Scientist: The target is an HPt domain-containing protein from Wenzhouxiangellaceae: MTKPLLCPSQLAEIRALEKVRPGFPEQMLALFGEAARESLDGCFGAWLSEDGPQLQSFAHRLKGTAASFGALELRQKAERLEIDAGRETPIERQRLTDIEQTIEATRQAYADWLSRT
The starting nanobody, numbered sequentially: QVQLVESGGGLVQPGGSLRLSCAASGFTLDDVIMAWFRQAPGKEREGVSWLDLKDGETTYVDSVKDRFTISRHNANNTVYLQMNMLKPEDTAIYYCAAYAFRRSPDGFYFEVYWGQGTQVTVSS

Backbone model:
């Protein structure tokens, strides 16, 4: 059974808060998009500069954003990137483009989930 | 580190009252939603009441509306659930939960914290 892109229990927590904060699920999607893009751009910049500590810092931010939105696959990839950035191991550009693709898939899955209520 | 500690549970007769307390520590309380959940034997945990600490808005599920009141104590970080006109079907473990939002230079965070629960039993 393949691991879902989004954690169902985290999605349920986000939906439940609409009772006290109207539009909260939509606000969370917008926040995810903004925060994930900012962290990814930082990752690319740090990678181009061969700045391992900075890459680790942006990967850490991305991991936190993913955790907050229940983005299971993205969280795992960001955590792996964070670990590898701390090791002086060469990191291929494809690691970052794969993360970019995972962010977009995650955003789309969230948007699809919102439309099904 | 965030901690939520529930208290005030116990055994009560139908029609009776209890007040549950949730002592919260370890986070800033300016963008937090506090909630009470309950789990009856063999059932899934369900939400009961919510209090948005930012603006004071409260929400209740229909089954407890007009019987339960969620509130906060201004002098300390304690949230209450006043439960009146208790029924046998209110028997459950009651959990305090906190939905916390934090923006910082190292990222955006949305986290949910849970207490360990307190037993409420309504029985003759």
């Amino acid at each position: 059974m393949t691991k879902p892109l989004l954690c169902p229990s985290q999605l349920a927590e986000i939906r439940a808060l609409e009772k006290v904060r109207p539009g909260f699920p939509e606000q969370m999607l917008a926040l995810f998009g903004e925060a994930a893009r900012e962290s990814l751009d930082g990752c690319f910049g740090a990678w181009l500069s061969e700045d391992g500590p900075q890459l680790q810092s942006f990967a850490h931010r991305l991991k936190g954003t993913a955790a907050s939105f229940g983005a299971l696959e993205l969280r795992q990839k960001a955590e792996r990137l964070e670990i590898d950035a701390g090791r002086e191991t060469p990191i291929e550009r494809q690691r970052l483009t794969d993360i970019e693709q995972t962010i977009e898939a995650t955003r789309q899955a969230y948007a699809d989930w919102l439309s099904r209520t | 580190q965030v901690q939520l500690v529930e208290s005030g549970g116990g055994l009560v007769q139908p029609g009776g009252s209890l007040r549950l307390s949730c002592a919260a520590s370890g986070f800033t309380l300016d963008d937090v939603i506090m909630a009470w959940f309950r789990q009856a034997p063999g059932k899934e945990r369900e939400g009961v009441s919510w209090l948005d600490l930012k603006d004071g808005e409260t929400t209740y599920v229909d089954s407890v509306k007009d019987r339960f009141t969620i509130s906060r104590h201004n002098a300390n970080n304690t949230v209450y659930l006043q439960m009146n006109m208790l029924k046998p079907e209110d028997t459950a473990i009651y959990y305090c939960a906190a939905y916390a939002f934090r923006r910082s230079p190292d990222g955006f965070y949305f986290e949910v914290y849970w207490g360990q629960g307190t037993q409420v039993t309504v029985s003759s």

Colleague: All structures and binding effects here are computational predictions, not experimental measurements.

Scientist: The first round makes Tyr99→Lys and Phe108→His in the binder. Tyr99 hydrogen-bonds to target Glu13 and contacts Leu17; Phe108 rests on target Met28, Leu31 and Phe69. What happens?

Colleague: Predicted affinity is about unchanged, so the start remains the reference. Lys99 salt-bridges target Glu13, His108 moves to target Gly64, and the pose shifts. New backbone hydrogen bonds may offset lost packing.

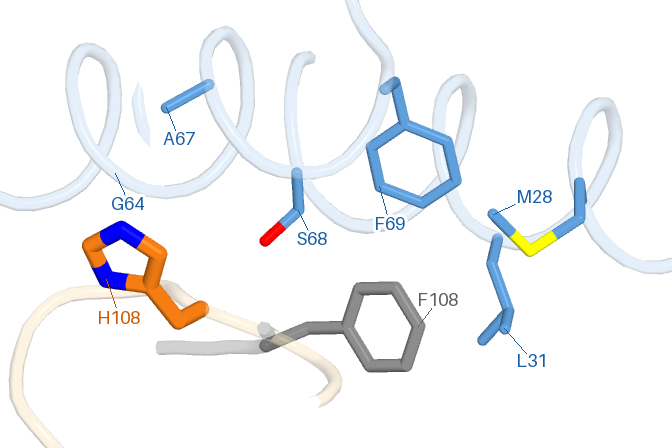
Phe108→His near target Met28, Leu31 and Gly64, with the old side chain gray, the new orange and target residues blue. Dashes in these pictures mark polar contacts in a single prediction; only those that persist from model to model count as bonds in the text.

Scientist: And Pro105→Arg with Val112→Thr? Pro105's backbone bonds to target Arg61, while Val112 has no stable contact.

Colleague: A predicted gain, and both carry forward. Arg105 keeps the backbone bond, Thr112's hydroxyl replaces Tyr99 in bonding to target Glu13, and binder Arg103 pairs with target Glu38. Either new interaction could help.

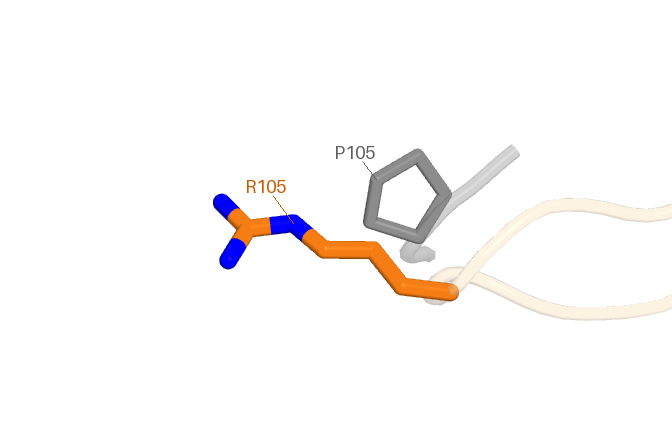
Pro105→Arg, with no target residue near enough to draw.

Scientist: Next come Glu57→Ala, Tyr99→Trp, Phe108→Leu and Tyr109→Arg. On the target, Glu57 grazes Val20, Tyr99 contacts Glu13 and Leu17, Phe108 covers Met28, Leu31 and Ser68, and Tyr109 brushes Ser68.

Colleague: This is predicted to bind more tightly and becomes the reference. Trp99 hydrogen-bonds to target Glu13 while covering Leu17. Leu108 fits against target Leu31, Ala35 and Phe69, and Arg109 meets target Gly64. Tryptophan's combination of donor and broad ring plausibly helps, though credit can't be divided.

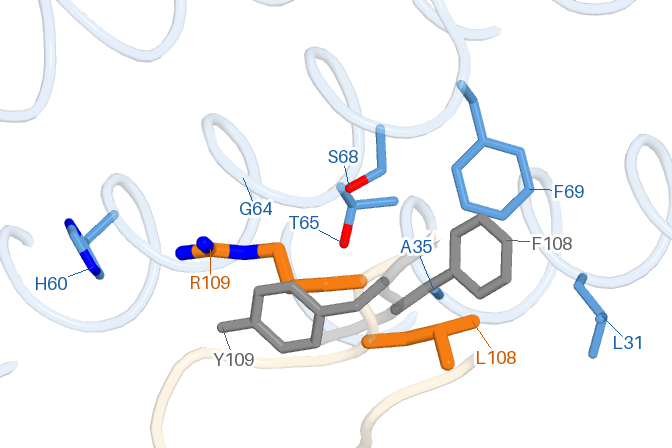
Phe108→Leu and Tyr109→Arg near target Leu31, Ala35, Gly64 and Phe69.

Scientist: What about Asp31→Ala, Thr59→Asn and Asp106→Tyr? Asp31 salt-bridges target Arg21, Thr59 touches target Lys19 and Val20, and Asp106 contacts target His60.

Colleague: Predicted affinity falls sharply. Asn59 bonds to target Val20's backbone and Tyr106 stays on target His60, but Ala31 has no partner. Losing the salt bridge is a likely cost.

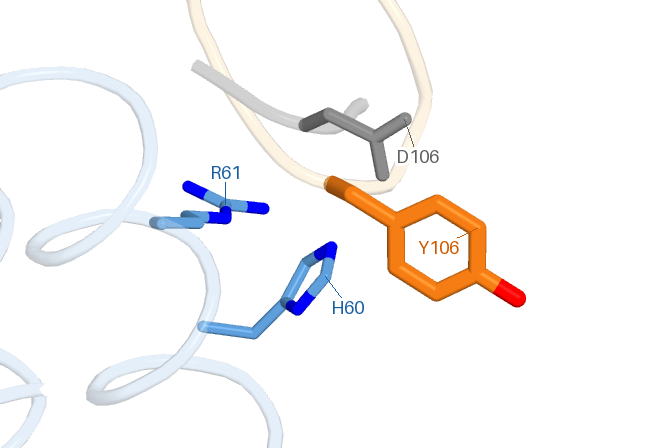
Asp106→Tyr beside target His60 and Arg61.

Scientist: Then Ile33→Lys, Asp52→Thr, Asp106→Ser and Phe110→Leu? On the target, Ile33 contacts Leu17, Val20, Arg21 and Phe24; Asp52 pairs with Arg21; Asp106 touches His60; and Phe110 meets Phe24, Met28 and Ser68.

Colleague: A large predicted loss, with no reliable binding arrangement. Putting a positive charge on a hydrophobic patch beside target Arg21, while removing one of its acidic partners, may be responsible.

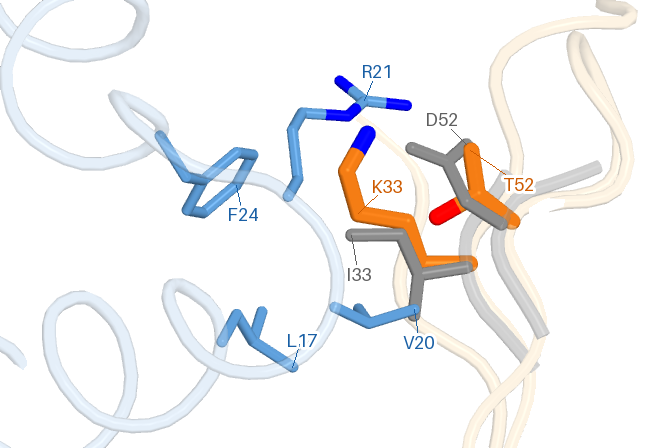
Ile33→Lys and Asp52→Thr overlaid on the reference pose, near target Leu17, Val20 and Arg21.

Scientist: How do Trp50→Gly, Asp52→Glu, Arg105→Tyr and Arg109→Leu fare? Trp50 covers target Lys19 and Val20, Asp52 pairs with target Arg21, Arg105's backbone bonds to target Arg61, and Arg109 contacts target Gly64.

Colleague: They are predicted to bind more weakly. Glu52 keeps the salt bridge, but the pose shifts and binder Asp31 loses its own. Gly50 only skims target Val20, so the missing ring probably removes support.

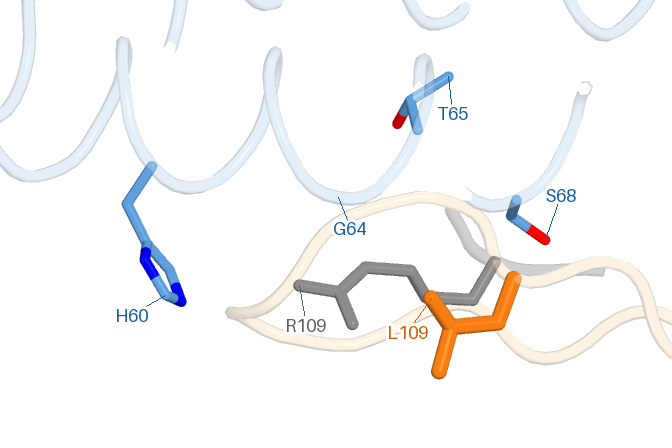
Arg109→Leu near target Gly64 and Ser68.

Scientist: Consider Lys54→Leu, Phe101→Ile and Arg103→Leu. Lys54 sits near target Arg21, Phe101 contacts target Phe24, Met28 and Leu31, and Arg103 grazes that Leu31.

Colleague: Predicted affinity rises, making this the reference. Leu54 removes a like-charge pairing, Ile101 retains target Phe24, and Leu103 lies against target Glu34 and Ala35. Binder Leu108 resettles onto target Phe32 and Thr65. Less repulsion and better nonpolar fit may both contribute.

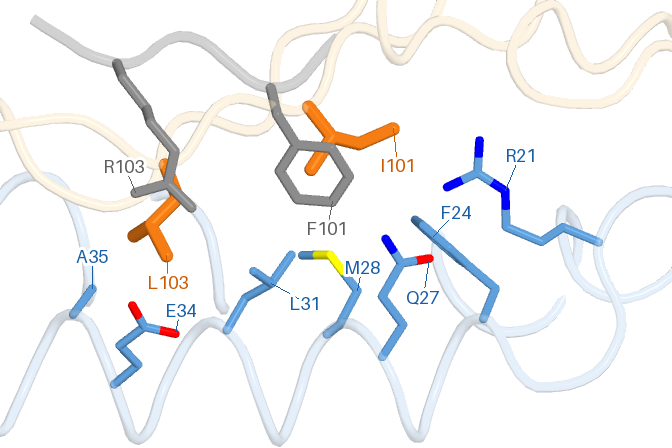
Phe101→Ile and Arg103→Leu near target Phe24, Leu31, Glu34 and Ala35.

Scientist: What of Trp99→Gln, Gly107→Phe and Thr112→Val? Trp99 and Thr112 both hydrogen-bond to target Glu13, Trp99 also covers target Leu17, and Gly107 skims target Thr65.

Colleague: The variant is far inferior by the score. Gln99 hardly reaches target Leu17, Val112 has no hydroxyl to donate, and Phe107 adds little contact. Losing both bonds to target Glu13 probably matters.

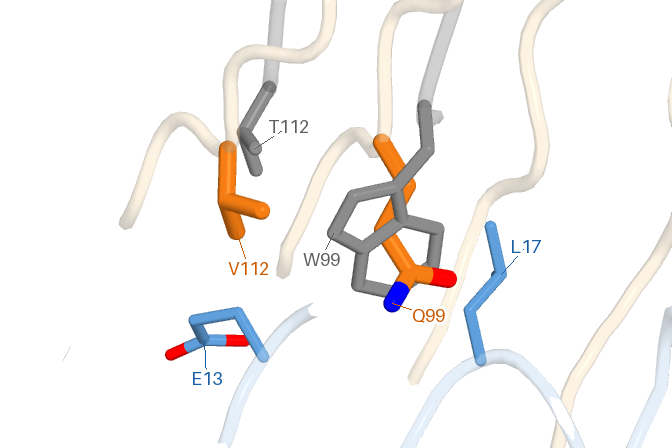
Trp99→Gln and Thr112→Val beside target Glu13 and Leu17.

Scientist: And Leu54→Met, Ala57→Lys and Leu108→Glu? Leu54 and Ala57 lightly touch target Arg21 and Val20, respectively. Leu108 nestles against target Leu31, Phe32 and Thr65, with backbone bonds to Thr65 and Ser68.

Colleague: A steep predicted loss. The pose shifts and Lys57 contacts target Val20, while Glu108 only brushes target Leu31. A carboxylate likely suits that nonpolar surface poorly.

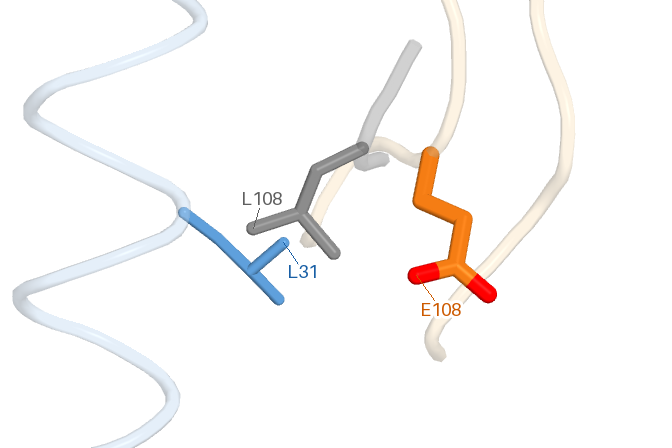
Leu108→Glu near target Leu31, with the old binder overlaid on the new pose.

Scientist: Now Ile101→Pro and Phe110→Arg. Ile101 touches target Phe24, while Phe110 spans target Glu13, Ile14, Leu17, Phe24, Met28 and Ser68.

Colleague: It is predicted to bind much more weakly, and no dependable pose emerges. Arginine would bring charge into a largely hydrophobic site, and proline may distort the CDR3 loop.

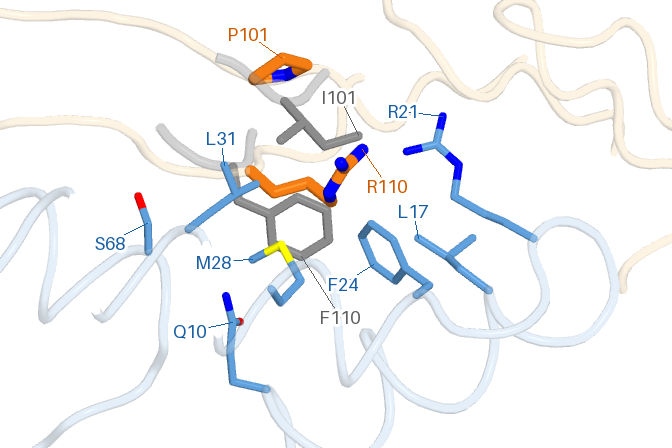
Ile101→Pro and Phe110→Arg overlaid on the reference pose, near target Leu17, Phe24 and Met28.

Scientist: How about Trp99→Arg and Leu108→Phe? Trp99 engages target Glu13 and Leu17; Leu108 sits on target Leu31, Phe32 and Thr65.

Colleague: Predicted affinity falls. Arg99 salt-bridges target Glu13, but binder Thr112 loses its bond there. Phe108 gains target Met28 while losing Phe32 and both backbone bonds. The salt bridge apparently doesn't repay those losses.

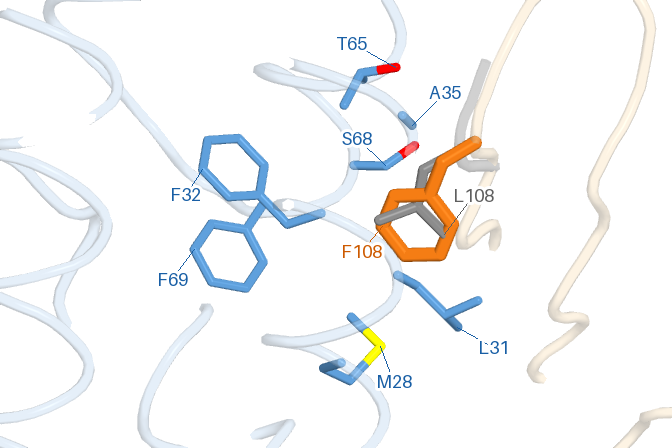
Leu108→Phe among target Met28, Leu31, Phe32 and Thr65.

Scientist: Take Thr58→Leu, Arg109→Gln and Phe110→Ile. Thr58 grazes target Val20, Arg109 skims target Gly64 and Ser68, and Phe110 fills the site around target Leu17 and Phe24.

Colleague: That gives a large predicted loss. Leu58 and Gln109 remain peripheral, while Ile110 keeps target Ile14 and Met28 but loses Glu13, Leu17 and Phe24. A smaller, branched side chain probably underfills the site.

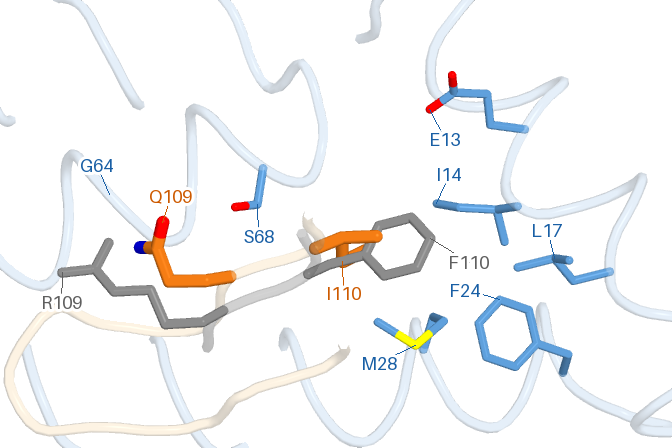
Phe110→Ile and Arg109→Gln near target Ile14, Leu17, Phe24 and Met28.

Scientist: What follows from Leu51→Trp and Asp52→Glu? Leu51 scarcely touches target Val20, and Asp52 pairs with target Arg21.

Colleague: Predicted affinity drops steeply, and the pose is uncertain. Glu52 keeps its salt bridge in an earlier round, so bulky Trp51 may be disturbing CDR2, although no contacts are available to explain it.

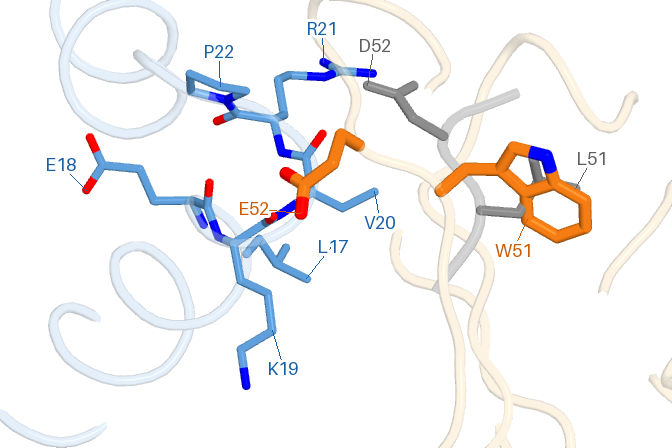
Leu51→Trp and Asp52→Glu overlaid on the reference pose, near target Val20 and Arg21.

Scientist: And Asp31→Gly, Leu51→Asn, Asp106→Glu and Leu108→Gln? On the target, Asp31 pairs with Arg21, Leu51 and Asp106 graze Val20 and Arg61, and Leu108 contacts Leu31, Phe32 and Thr65.

Colleague: Far inferior by the score, without a trustworthy pose. Removing a salt-bridging acid and a hydrophobic anchor together could loosen two separate parts of the interface.

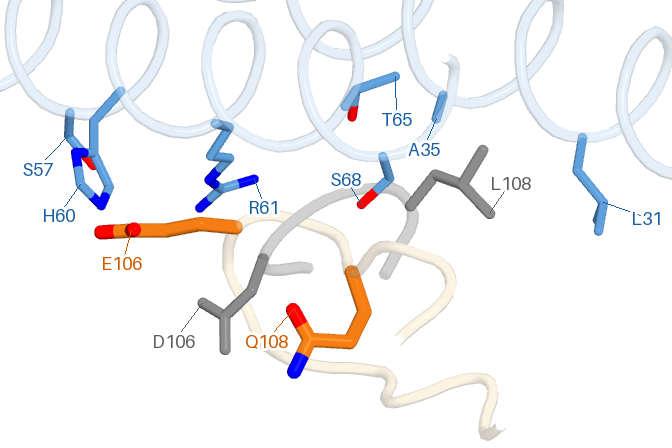
Leu108→Gln and Asp106→Glu overlaid on the reference pose, near target Leu31, Arg61 and Thr65.

Scientist: Next, Thr58→Tyr and Leu108→Lys. Thr58 brushes target Val20; Leu108 lies against target Leu31, Phe32 and Thr65.

Colleague: The pair is predicted to bind far more weakly. The pose shifts, Tyr58 adds little, and Lys108 retains only target Leu31. Positive charge seems as unwelcome there as negative.

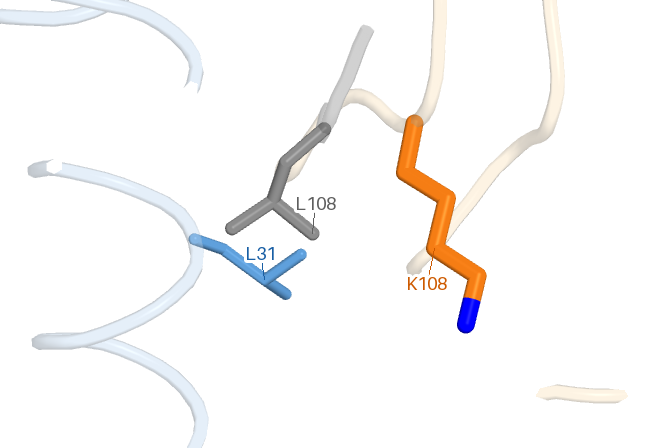
Leu108→Lys near target Leu31, with the old binder overlaid on the new pose.

Scientist: What about Arg105→Pro, Gly107→Ser, Arg109→Lys and Phe110→Tyr? On the target, Arg105's backbone bonds to Arg61, Gly107 grazes Thr65, Arg109 skims Gly64 and Ser68, and Phe110 occupies the Leu17 and Phe24 site.

Colleague: A heavy predicted loss. Pro105 loses the backbone bond, Ser107 and Lys109 contribute little, and Tyr110 keeps target Phe24 but loses Glu13 and Leu17. The hydroxyl may fit poorly, or the loop may be reshaped.

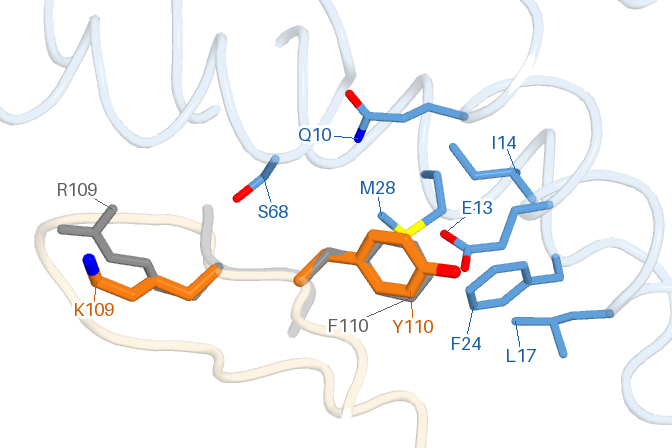
Phe110→Tyr and Arg109→Lys near target Leu17, Phe24, Met28 and Ser68.

Scientist: And Asp106→Glu with Leu108→Asp? Asp106 lightly touches target Arg61, and Leu108 contacts target Leu31, Phe32 and Thr65.

Colleague: Predicted affinity falls a long way. Glu106 stays marginal, while Asp108 loses target Phe32 and approaches target Glu38. Repulsion between those acids likely compounds the lost packing.

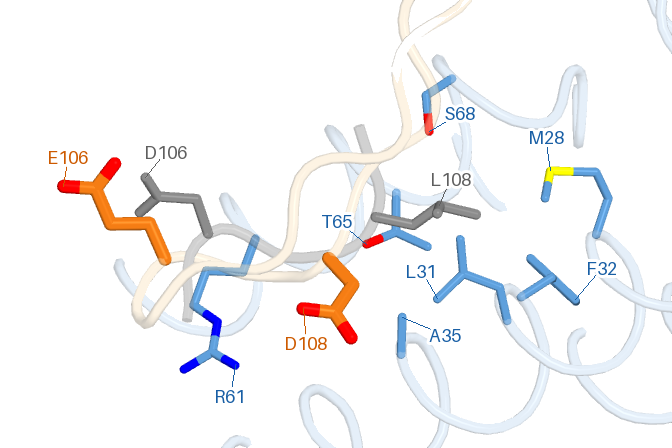
Leu108→Asp and Asp106→Glu near target Leu31, Phe32 and Arg61.

Scientist: Which design is best overall?

Colleague: The reference from round seven, predicted to bind much more tightly than the start. It carries Lys54→Leu, Glu57→Ala, Tyr99→Trp, Phe101→Ile, Arg103→Leu, Pro105→Arg, Phe108→Leu, Tyr109→Arg and Val112→Thr.
Its sequence: QVQLVESGGGLVQPGGSLRLSCAASGFTLDDVIMAWFRQAPGKEREGVSWLDLLDGATTYVDSVKDRFTISRHNANNTVYLQMNMLKPEDTAIYYCAAWAIRLSRDGLRFETYWGQGTQVTVSS

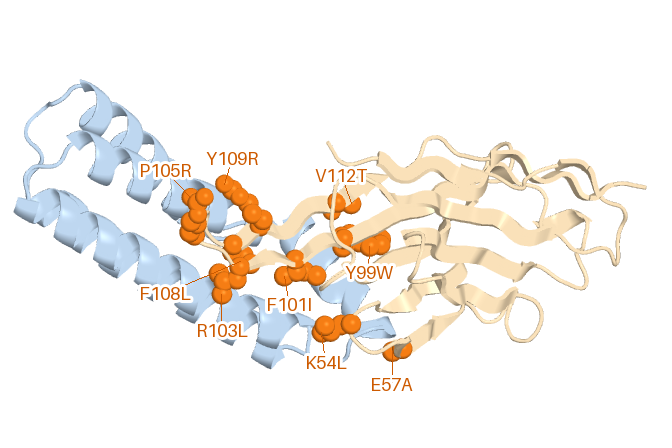
The final complex, target pale blue and binder pale orange, with side chains that differ from the start as orange spheres.

Scientist: What does this target want from a binder?

Colleague: Substitutions always come in groups, so individual preferences are inferred. The predictions favor acids at binder positions 31 and 52 around target Arg21, with hydrophobic Ile33 and Trp50 covering target Val20. They favor hydrogen-bond donors, Trp99 and Thr112, facing target Glu13.

In the rest of CDR3, they favor phenylalanine at 110 across target Ile14, Leu17, Phe24 and Met28, and aliphatic side chains at 101, 103 and 108 along the target's Phe24 to Ala35 stretch. Backbone bonds to target Arg61, Thr65 and Ser68 complete the interface.

They argue against positive charge near target Arg21, stripping the ring from binder position 50, and placing charge or glutamine at binder position 108, although histidine there is tolerated in one early pairing. Above all, keep binder Phe110: every variant replacing it, even with tyrosine, shows a large predicted loss.